User: What chemical problem does this site on phosphopantetheine adenylyltransferase, from the TACK group, pose for a nanobody?

Target sequence: MATVILGGTFEELHGGHVKLLIEAINLGDRILIGLTSDSFARSTKRRDIIKYEKRKENLVNLLKSIRKASGKHIEIFKIDDPYGPAIELEDIDIIVVSTETYPRAKEINEIRVLKGLKPLAIYVINLVETKEGEKISSTHVRVEKYDSWGRRLS

Starting nanobody, numbered sequentially along the chain: QVQLVESGGGLVQAGGSLRLSCAASGFTSSIVGYGWYRQAPGKEREFVAAIRRSGGTTYYADSVKGRFTISRDNAKNTVYLQMNSLKPEDTAVYYCAVLARSRSNPSGYDIYWGQGTQVTVSS

Predicted structure:
């Protein structure tokens, strides 16, 4: 029974977001989704963005369309920084990221180990773009697992 | 050879101050950050404070926030813990910790522990 965390802005939902969510749902029974606040998202994007409330509504509707999400405990929470509860909560097992956000997961594990928290298993999903610019997932998933001291197991 | 040289522990009255330091040497891979942990008799080792080498971001256990300050000197590979307003509950063996990238697998880490220094706070 695993607790899975992932996060993002989820501004314009696409196939890559669907793949990330499906992978997280398949990996655990409790799914924690960090959704960026407007101020944090604006600071990183350096432009106006769709408001948090609308992004959350769209994300909830997407989750309802995923059959396997039924029966899972899914919680959406607002994050104002790149780490959110991932560096605070003790009882998290897995983080799901894309290749583009993988460096964030490594930073999270550095901070967790420094704070005496167990590092997370990192599941990395490769997102590729079509020639039309649409982001799609590939079938390639990479996994990194660690012991309690941050040494790579696999 | 990796060496961690701790200093600054001792006996102090409640309300007093101590400054711990830990000098790290002999690392062949990148140091990522430093931490301080403590262990009181009969208790598990607990996190006290940490500081990242890059950027200097700090983290503290709730029990020490506002009283303890962690800092580092990147040129000397040295971490410090300034402990103010000490309480008898702070009595413990304090360990410095150094987190470094693994030599064999740069995506992993190794943690190195000092021998510990005793801090005793009398009432």
């Amino acid at each position: 029974m695993a607790t899975v965390i992932l996060g993002g802005t989820f501004e314009e939902l696409h196939g890559g977001h669907v793949k990330l969510l499906i992978e997280a749902i398949n990996l655990g029974d409790r799914i924690l989704i960090g959704l960026t606040s407007d101020s944090f998202a604006r600071s990183t994007k350096r432009r106006d963005i769709i408001k948090y409330e609308k992004r959350k509504e769209n994300l909830v509707n997407l989750l309802k369309s995923i059959r396997k999400a039924s029966g899972k405990h899914i919680e959406i929470f607002k994050i104002d920084d790149p780490y959110g509860p991932a560096i605070e909560l003790e009882d998290i097992d897995i983080i799901v990221v894309s290749t583009e956000t993988y460096p964030r997961a490594k930073e999270i594990n550095e901070i967790r180990v420094l704070k005496g928290l167990k590092p997370l298993a990192i599941y990395v999903i490769n997102l590729v773009e079509t020639k039309e610019g649409e982001k799609i997932s590939s079938t390639h998933v990479r996994v990194e697992k660690y012991d309690s001291w941050g040494r790579r197991l696999s | 050879q990796v060496q961690l040289v701790e200093s600054g522990g001792g006996l102090v009255q409640a309300g007093g101050s101590l400054r711990l330091s830990c000098a790290a040497s002999g690392f062949t891979s990148s140091i990522v950050g430093y931490g301080w942990y403590r262990q009181a008799p009969g208790k598990e080792r607990e996190f006290v404070a940490a500081i990242r080498r890059s950027g200097g971001t700090t983290y503290y256990a709730d029990s020490v926030k506002g009283r303890f300050t962690i800092s580092r000197d990147n040129a000397k590979n040295t971490v410090y813990l300034q402990m103010n307003s000490l309480k008898p509950e702070d009595t413990a063996v304090y360990y410095c910790a150094v987190l470094a990238r693994s030599r064999s697998n740069p995506s992993g880490y190794d943690i190195y522990w000092g021998q510990g220094t005793q801090v005793t706070v009398s009432s």

Reply: It mixes grease with charge. The target's helical Ile111, Val113 and Leu114 lie among Lys106, Glu110 and Lys115, beside a loop bearing Trp149, Arg151 and Arg152. A binder must cover the nonpolar surface without stranding charged groups. All structures and binding outcomes here are computed, and none has been measured.

User: In the first round, which way does R52K+N105Q move binding?

Reply: Predicted binding deteriorates. In CDR2, Arg52 hydrogen-bonds to target Tyr83, pairs with Glu110 and touches Ile111, whereas lysine only grazes the target. In CDR3, Gln105 adds a hydrogen bond to target Arg152's backbone, but binder Asp110 loses its salt bridge to target Arg151. The losses apparently outweigh the gain.

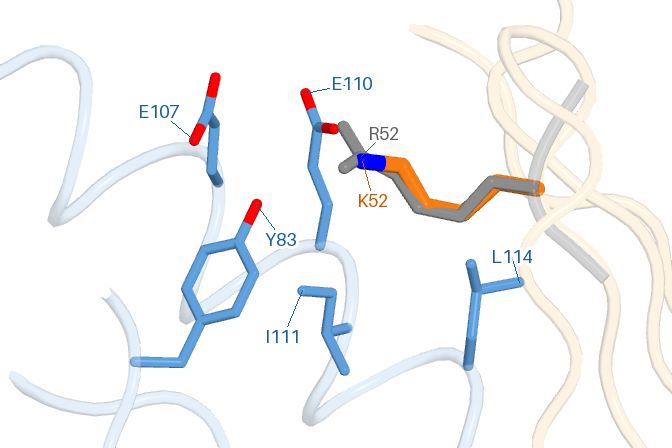
R52K near target Tyr83 and Glu110, with old side chains gray, new ones orange and target residues blue. Here and below, any dashes link polar atoms that lie close in one sampled model; only those that persist from model to model count as bonds in the text.

User: Does R52K+L99I outperform the running best?

Reply: No, it is predicted to underperform badly, with no reliable bound structure. Leu99 in CDR3 normally rests against target Glu110, Val113 and Leu114. Isoleucine branches closer to the backbone and may fit poorly, compounding the lysine substitution.

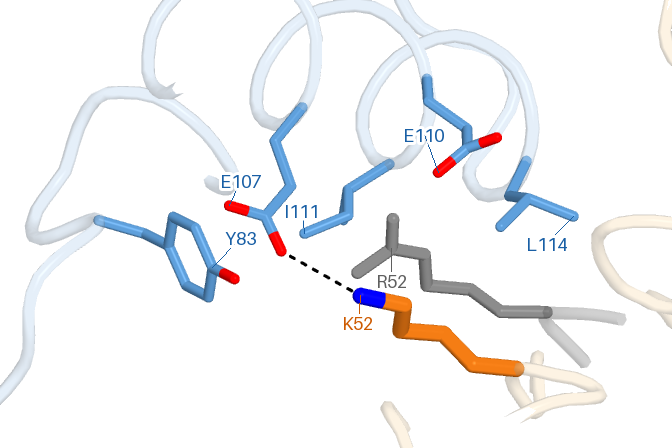
R52K near target Tyr83, Glu110 and Ile111.

User: Does Y59W+L99I make a better binder?

Reply: No, a worse one by prediction. Tyr59 in CDR2 lies against target Ile111 and Lys115. The larger indole might crowd them, but the variant's placement is uncertain, and L99I could be responsible instead.

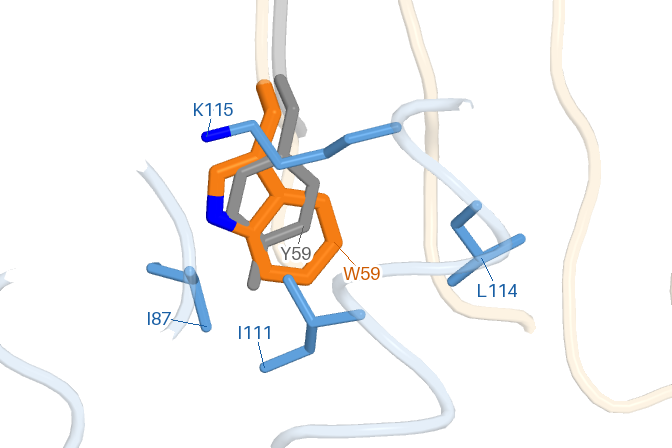
Y59W near target Ile111 and Lys115.

User: Any benefit from L99S+I111F?

Reply: None; it is a large predicted liability, and the model cannot place it confidently. Serine removes most of Leu99's nonpolar surface, plausibly uncovering the target helix. Binder Ile111, in CDR3 against target Trp149, changes too, so phenylalanine cannot be judged separately.

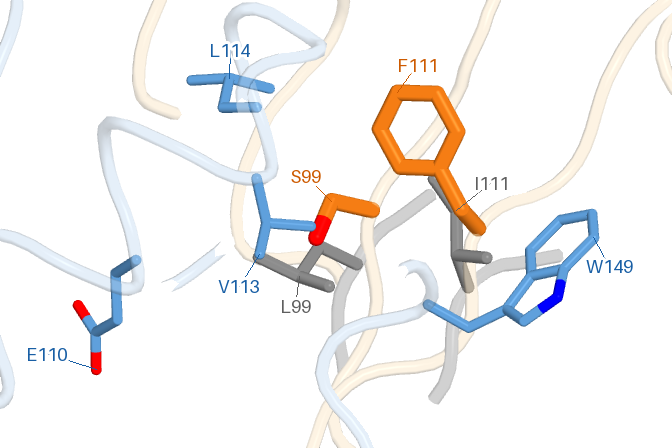
L99S and I111F near target Val113, Leu114 and Trp149.

User: How does N105Y+S107A affect the favourability of binding?

Reply: It goes down in the prediction. Both original CDR3 residues meet target Arg152, with Ser107 hydrogen-bonding to it. Alanine lacks that hydroxyl and tyrosine adds bulk, though no dependable structure shows which matters.

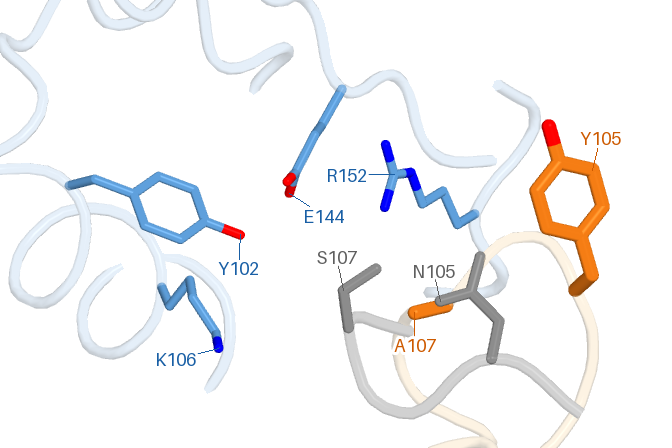
N105Y and S107A near target Glu144 and Arg152.

User: G33L+D110E: gain, loss or wash?

Reply: A large predicted loss, with the docking unresolved. Gly33 in CDR1 just brushes target Leu114 and may leave no room for a side chain. Glutamate preserves binder Asp110's charge, but its length could upset the CDR3 pairing with target Arg151.

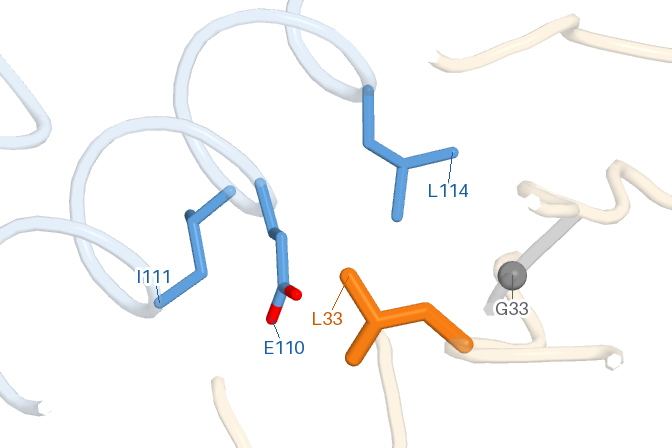
G33L near target Glu110 and Leu114.

User: Which direction does binding take with R52Y+Y109F?

Reply: Sharply downward, as modelled, leaving no trustworthy complex. Tyr109 in CDR3 hydrogen-bonds to target Glu110 and the backbones of Lys106 and Gly150. Phenylalanine lacks its hydroxyl, and replacing binder Arg52 removes a salt bridge to Glu110, so that carboxylate may be left poorly satisfied.

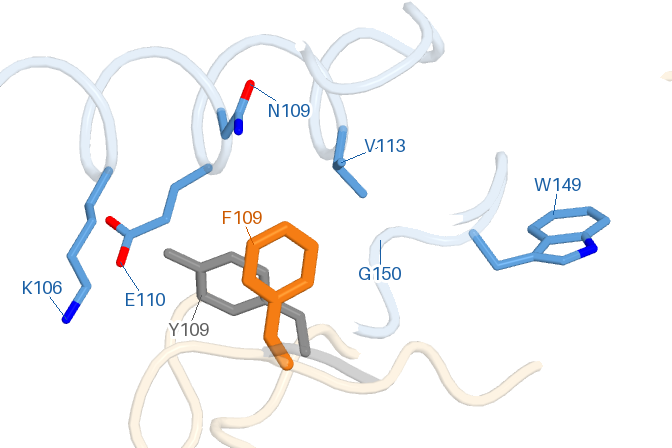
Y109F near target Lys106, Glu110 and Gly150.

User: Does L99F+R101S+D110N beat the running best?

Reply: No, it is predicted to fall far short. These CDR3 mutations remove Arg101's salt bridge to target Glu110 and Asp110's to target Arg151, while enlarging Leu99. Without a credible bound arrangement, lost charge and crowding cannot be separated.

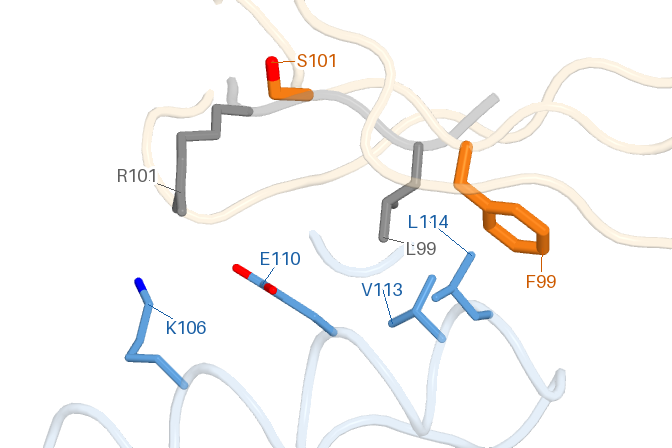
L99F and R101S near target Glu110 and Leu114.

User: Is the binder better with G33F+R101W+S107Y?

Reply: No, much worse in the model, which finds no convincing fit. Rings replace tiny Gly33 and the binder's polar partners for target Glu110 and Arg152. Crowding is a plausible cause.

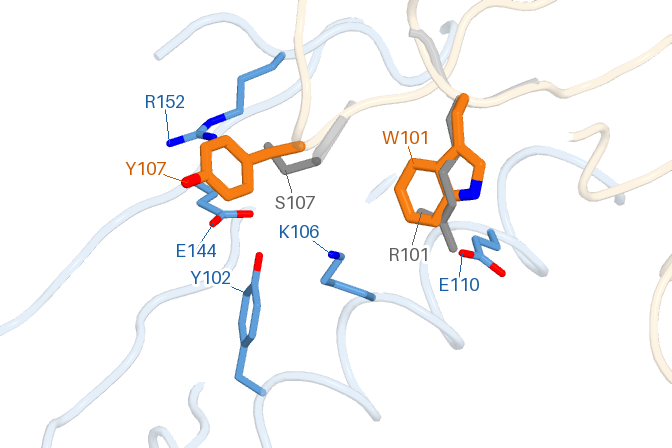
R101W and S107Y overlaid on the earlier design's pose, near target Glu110 and Arg152.

User: Does Y34F+R101Y bring any benefit?

Reply: None; it is a predicted liability. Position 34 in CDR1 only skims target Leu114 either way. Tyr101 avoids Arg101's like-charge approach to target Lys106, but trades the Glu110 salt bridge for a hydrogen bond. Binder Arg52 gains target Glu107, yet hydrogen bonds to target Tyr83, Arg152 and Gly150 disappear, suggesting wider disruption.

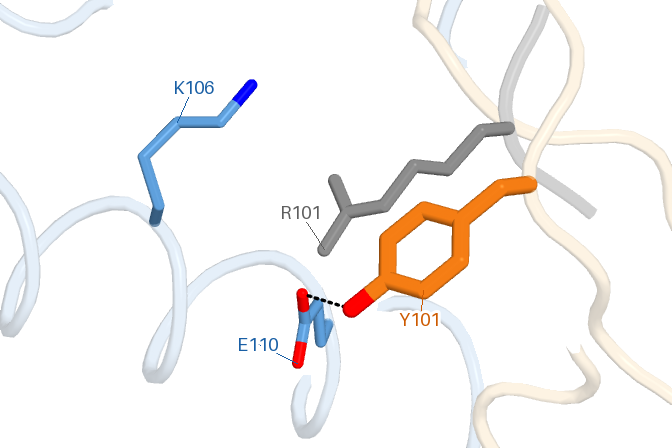
R101Y near target Lys106 and Glu110.

User: What does L99F+S107K do to binding favourability?

Reply: Computed favourability drops steeply, and the binding geometry is uncertain. Lysine puts positive charge where Ser107 bonds to target Arg152, inviting repulsion, while phenylalanine may overfill Leu99's place on the helix.

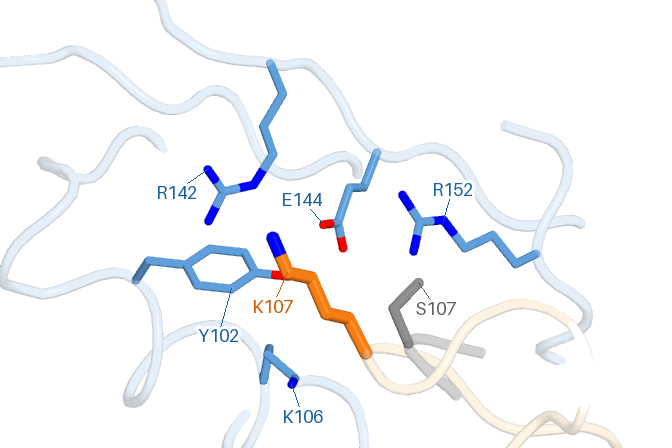
S107K near target Lys106 and Arg152.

User: Is G33S+Y109R a gain, a loss or a wash?

Reply: A heavy predicted loss, without a reliable complex. Arginine could pair with target Glu110, but it gives up Tyr109's ring and brings positive charge near target Lys106. Even serine may be too large at binder position 33.

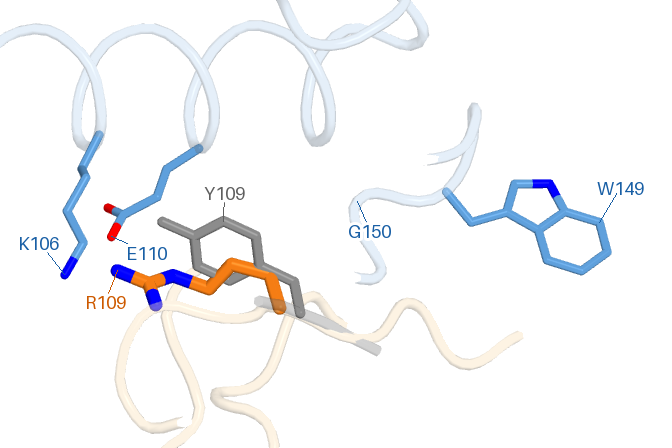
Y109R overlaid on the earlier design's pose, near target Lys106 and Glu110.

User: Which way does binding go with V32I+G55S?

Reply: Predicted binding improves, making this the running best. In CDR1, Ile32 touches target Glu110 as valine does, and position 55 in CDR2 makes no lasting contact either way. Binder Arg52 gains a salt bridge to target Glu107 and loses its Tyr83 bond, while binder Tyr109 replaces Leu99 against target Val113. These exchanges do not clearly explain the gain.

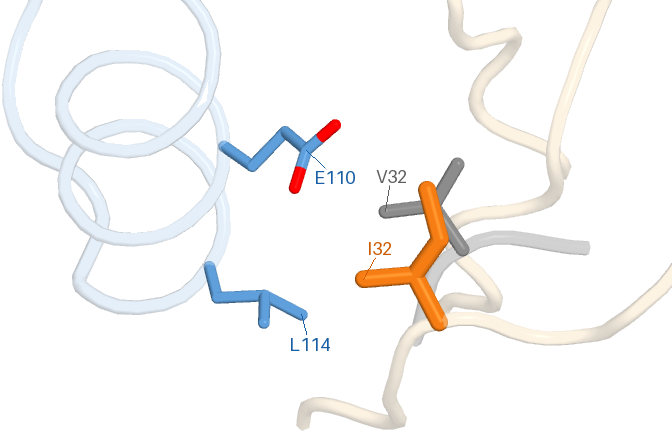
V32I near target Glu110 and Leu114.

User: Does N105F+I111D outperform that design?

Reply: No, it is predicted to do far worse. Phe105 makes only glancing contact with target Arg152. Binder Asp111 forms a salt bridge to target Arg151 and touches Trp149, but loses isoleucine's contact with Val113. Placing a carboxylate in these greasy surroundings may cost more than the pairing repays.

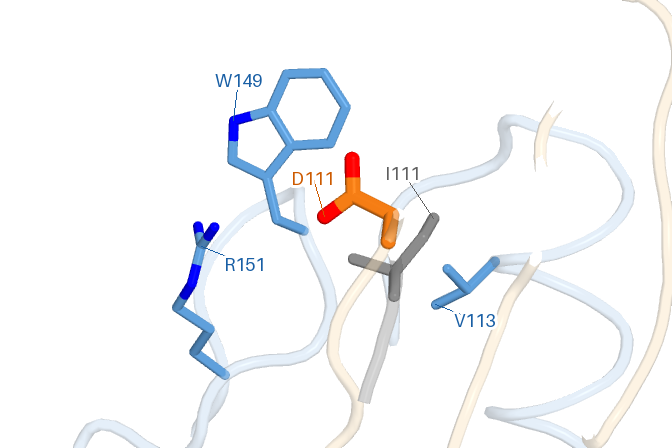
I111D near target Val113, Trp149 and Arg151.

User: Does Y34Q+R103G improve the binder?

Reply: Yes, by prediction, and both mutations carry forward. Gln34 still only skims target Leu114, and position 103 in CDR3 has no persistent contact before or after. Binder Arg52 regains target Tyr83 and binder Ile111 regains target Trp149, though framework Tyr37 loses a hydrogen bond to target Val113. The effect looks indirect, perhaps through loop shape.

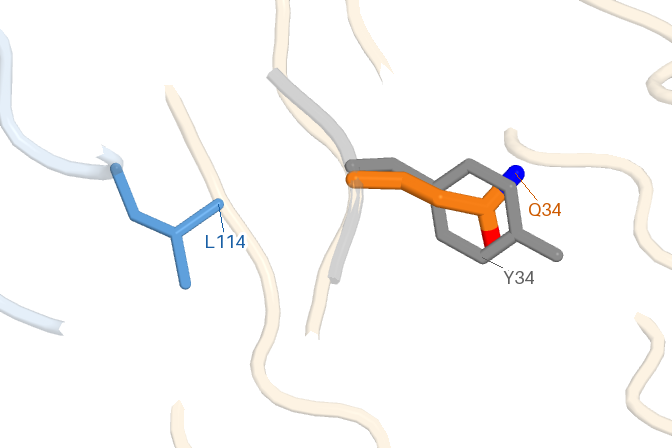
Y34Q near target Leu114.

User: Any benefit from I32K+R52M+I111F?

Reply: Yes, a predicted benefit, and this becomes the running best. Lys32 keeps the contact with target Glu110. Met52 gives up arginine's bonds to target Tyr83 and Glu107 and lies across Glu110, Ile111 and Leu114. Binder Phe111 adds target Leu114 to its Val113 and Trp149 contacts. Binder Tyr37 gains hydrogen bonds to the target backbone, while Arg101 loses its salt bridge. Fuller nonpolar coverage probably helps, although no mutation is isolated.

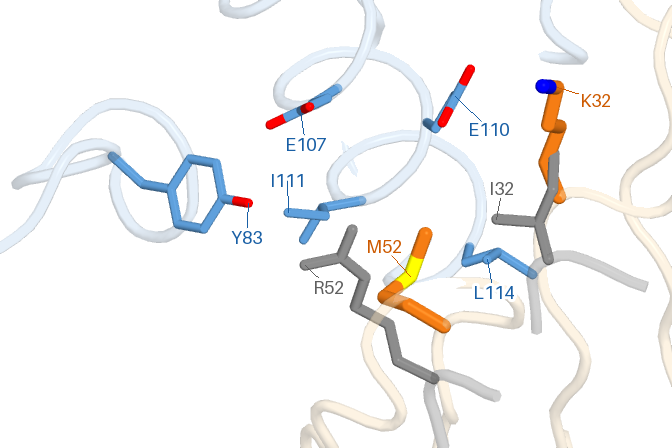
R52M and I32K near target Glu110, Ile111 and Leu114.

User: How does G33T+L99N affect binding favourability?

Reply: It falls greatly in the prediction, with no well-defined docking. Threonine adds bulk at Gly33, and asparagine puts a polar amide where Leu99 covers target Val113 and Leu114. Either could spoil the fit.

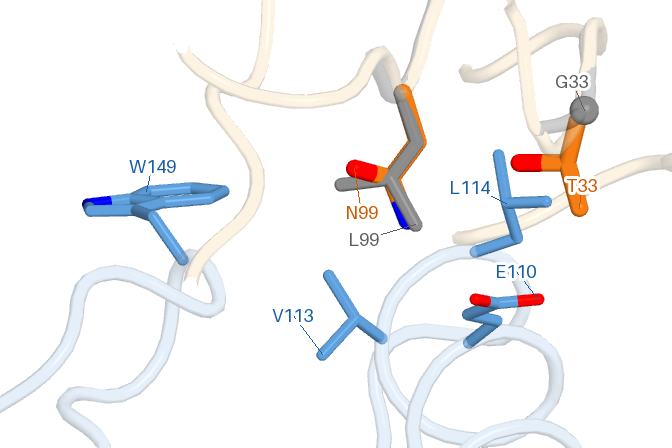
L99N and G33T overlaid on the earlier design's pose, near target Val113 and Leu114.

User: Which design is best overall?

Reply: The one carrying V32K+Y34Q+R52M+G55S+R103G+I111F, which has a confidently modelled interface and is predicted to bind far better than the start.

Its sequence: QVQLVESGGGLVQAGGSLRLSCAASGFTSSIKGQGWYRQAPGKEREFVAAIMRSSGTTYYADSVKGRFTISRDNAKNTVYLQMNSLKPEDTAVYYCAVLARSGSNPSGYDFYWGQGTQVTVSS

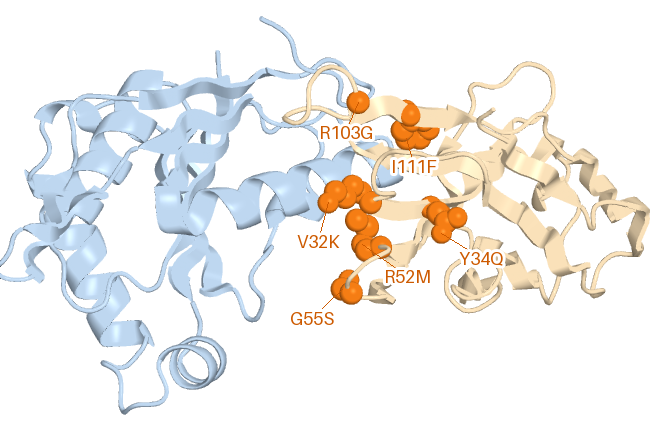
The final complex, with the target pale blue, the binder pale orange and side chains that differ from the start as orange spheres.

User: What does this target want from a binder?

Reply: The predictions favor nonpolar cover around target Leu114: flexible methionine at binder position 52, leucine at 99, and phenylalanine at 47 and 111, the latter also reaching target Trp149. Binder Tyr59 covers target Ile111 and Lys115, and framework Trp113 adds contact with target Trp149.

Around that core, they favor neutral hydrogen-bonding groups: binder Tyr37 for the target backbone at Val113, Leu114 and Gly116, Tyr109 for target Glu110 and Gly150, and small Ser107 for target Arg152. Extra salt bridges do not reliably help.

They argue against replacing binder Gly33, Leu99, Ser107 or Tyr109, and against negative charge at binder position 111. Every variant with such a change is predicted to bind worse, but each carries other mutations, so these cautions remain inferences.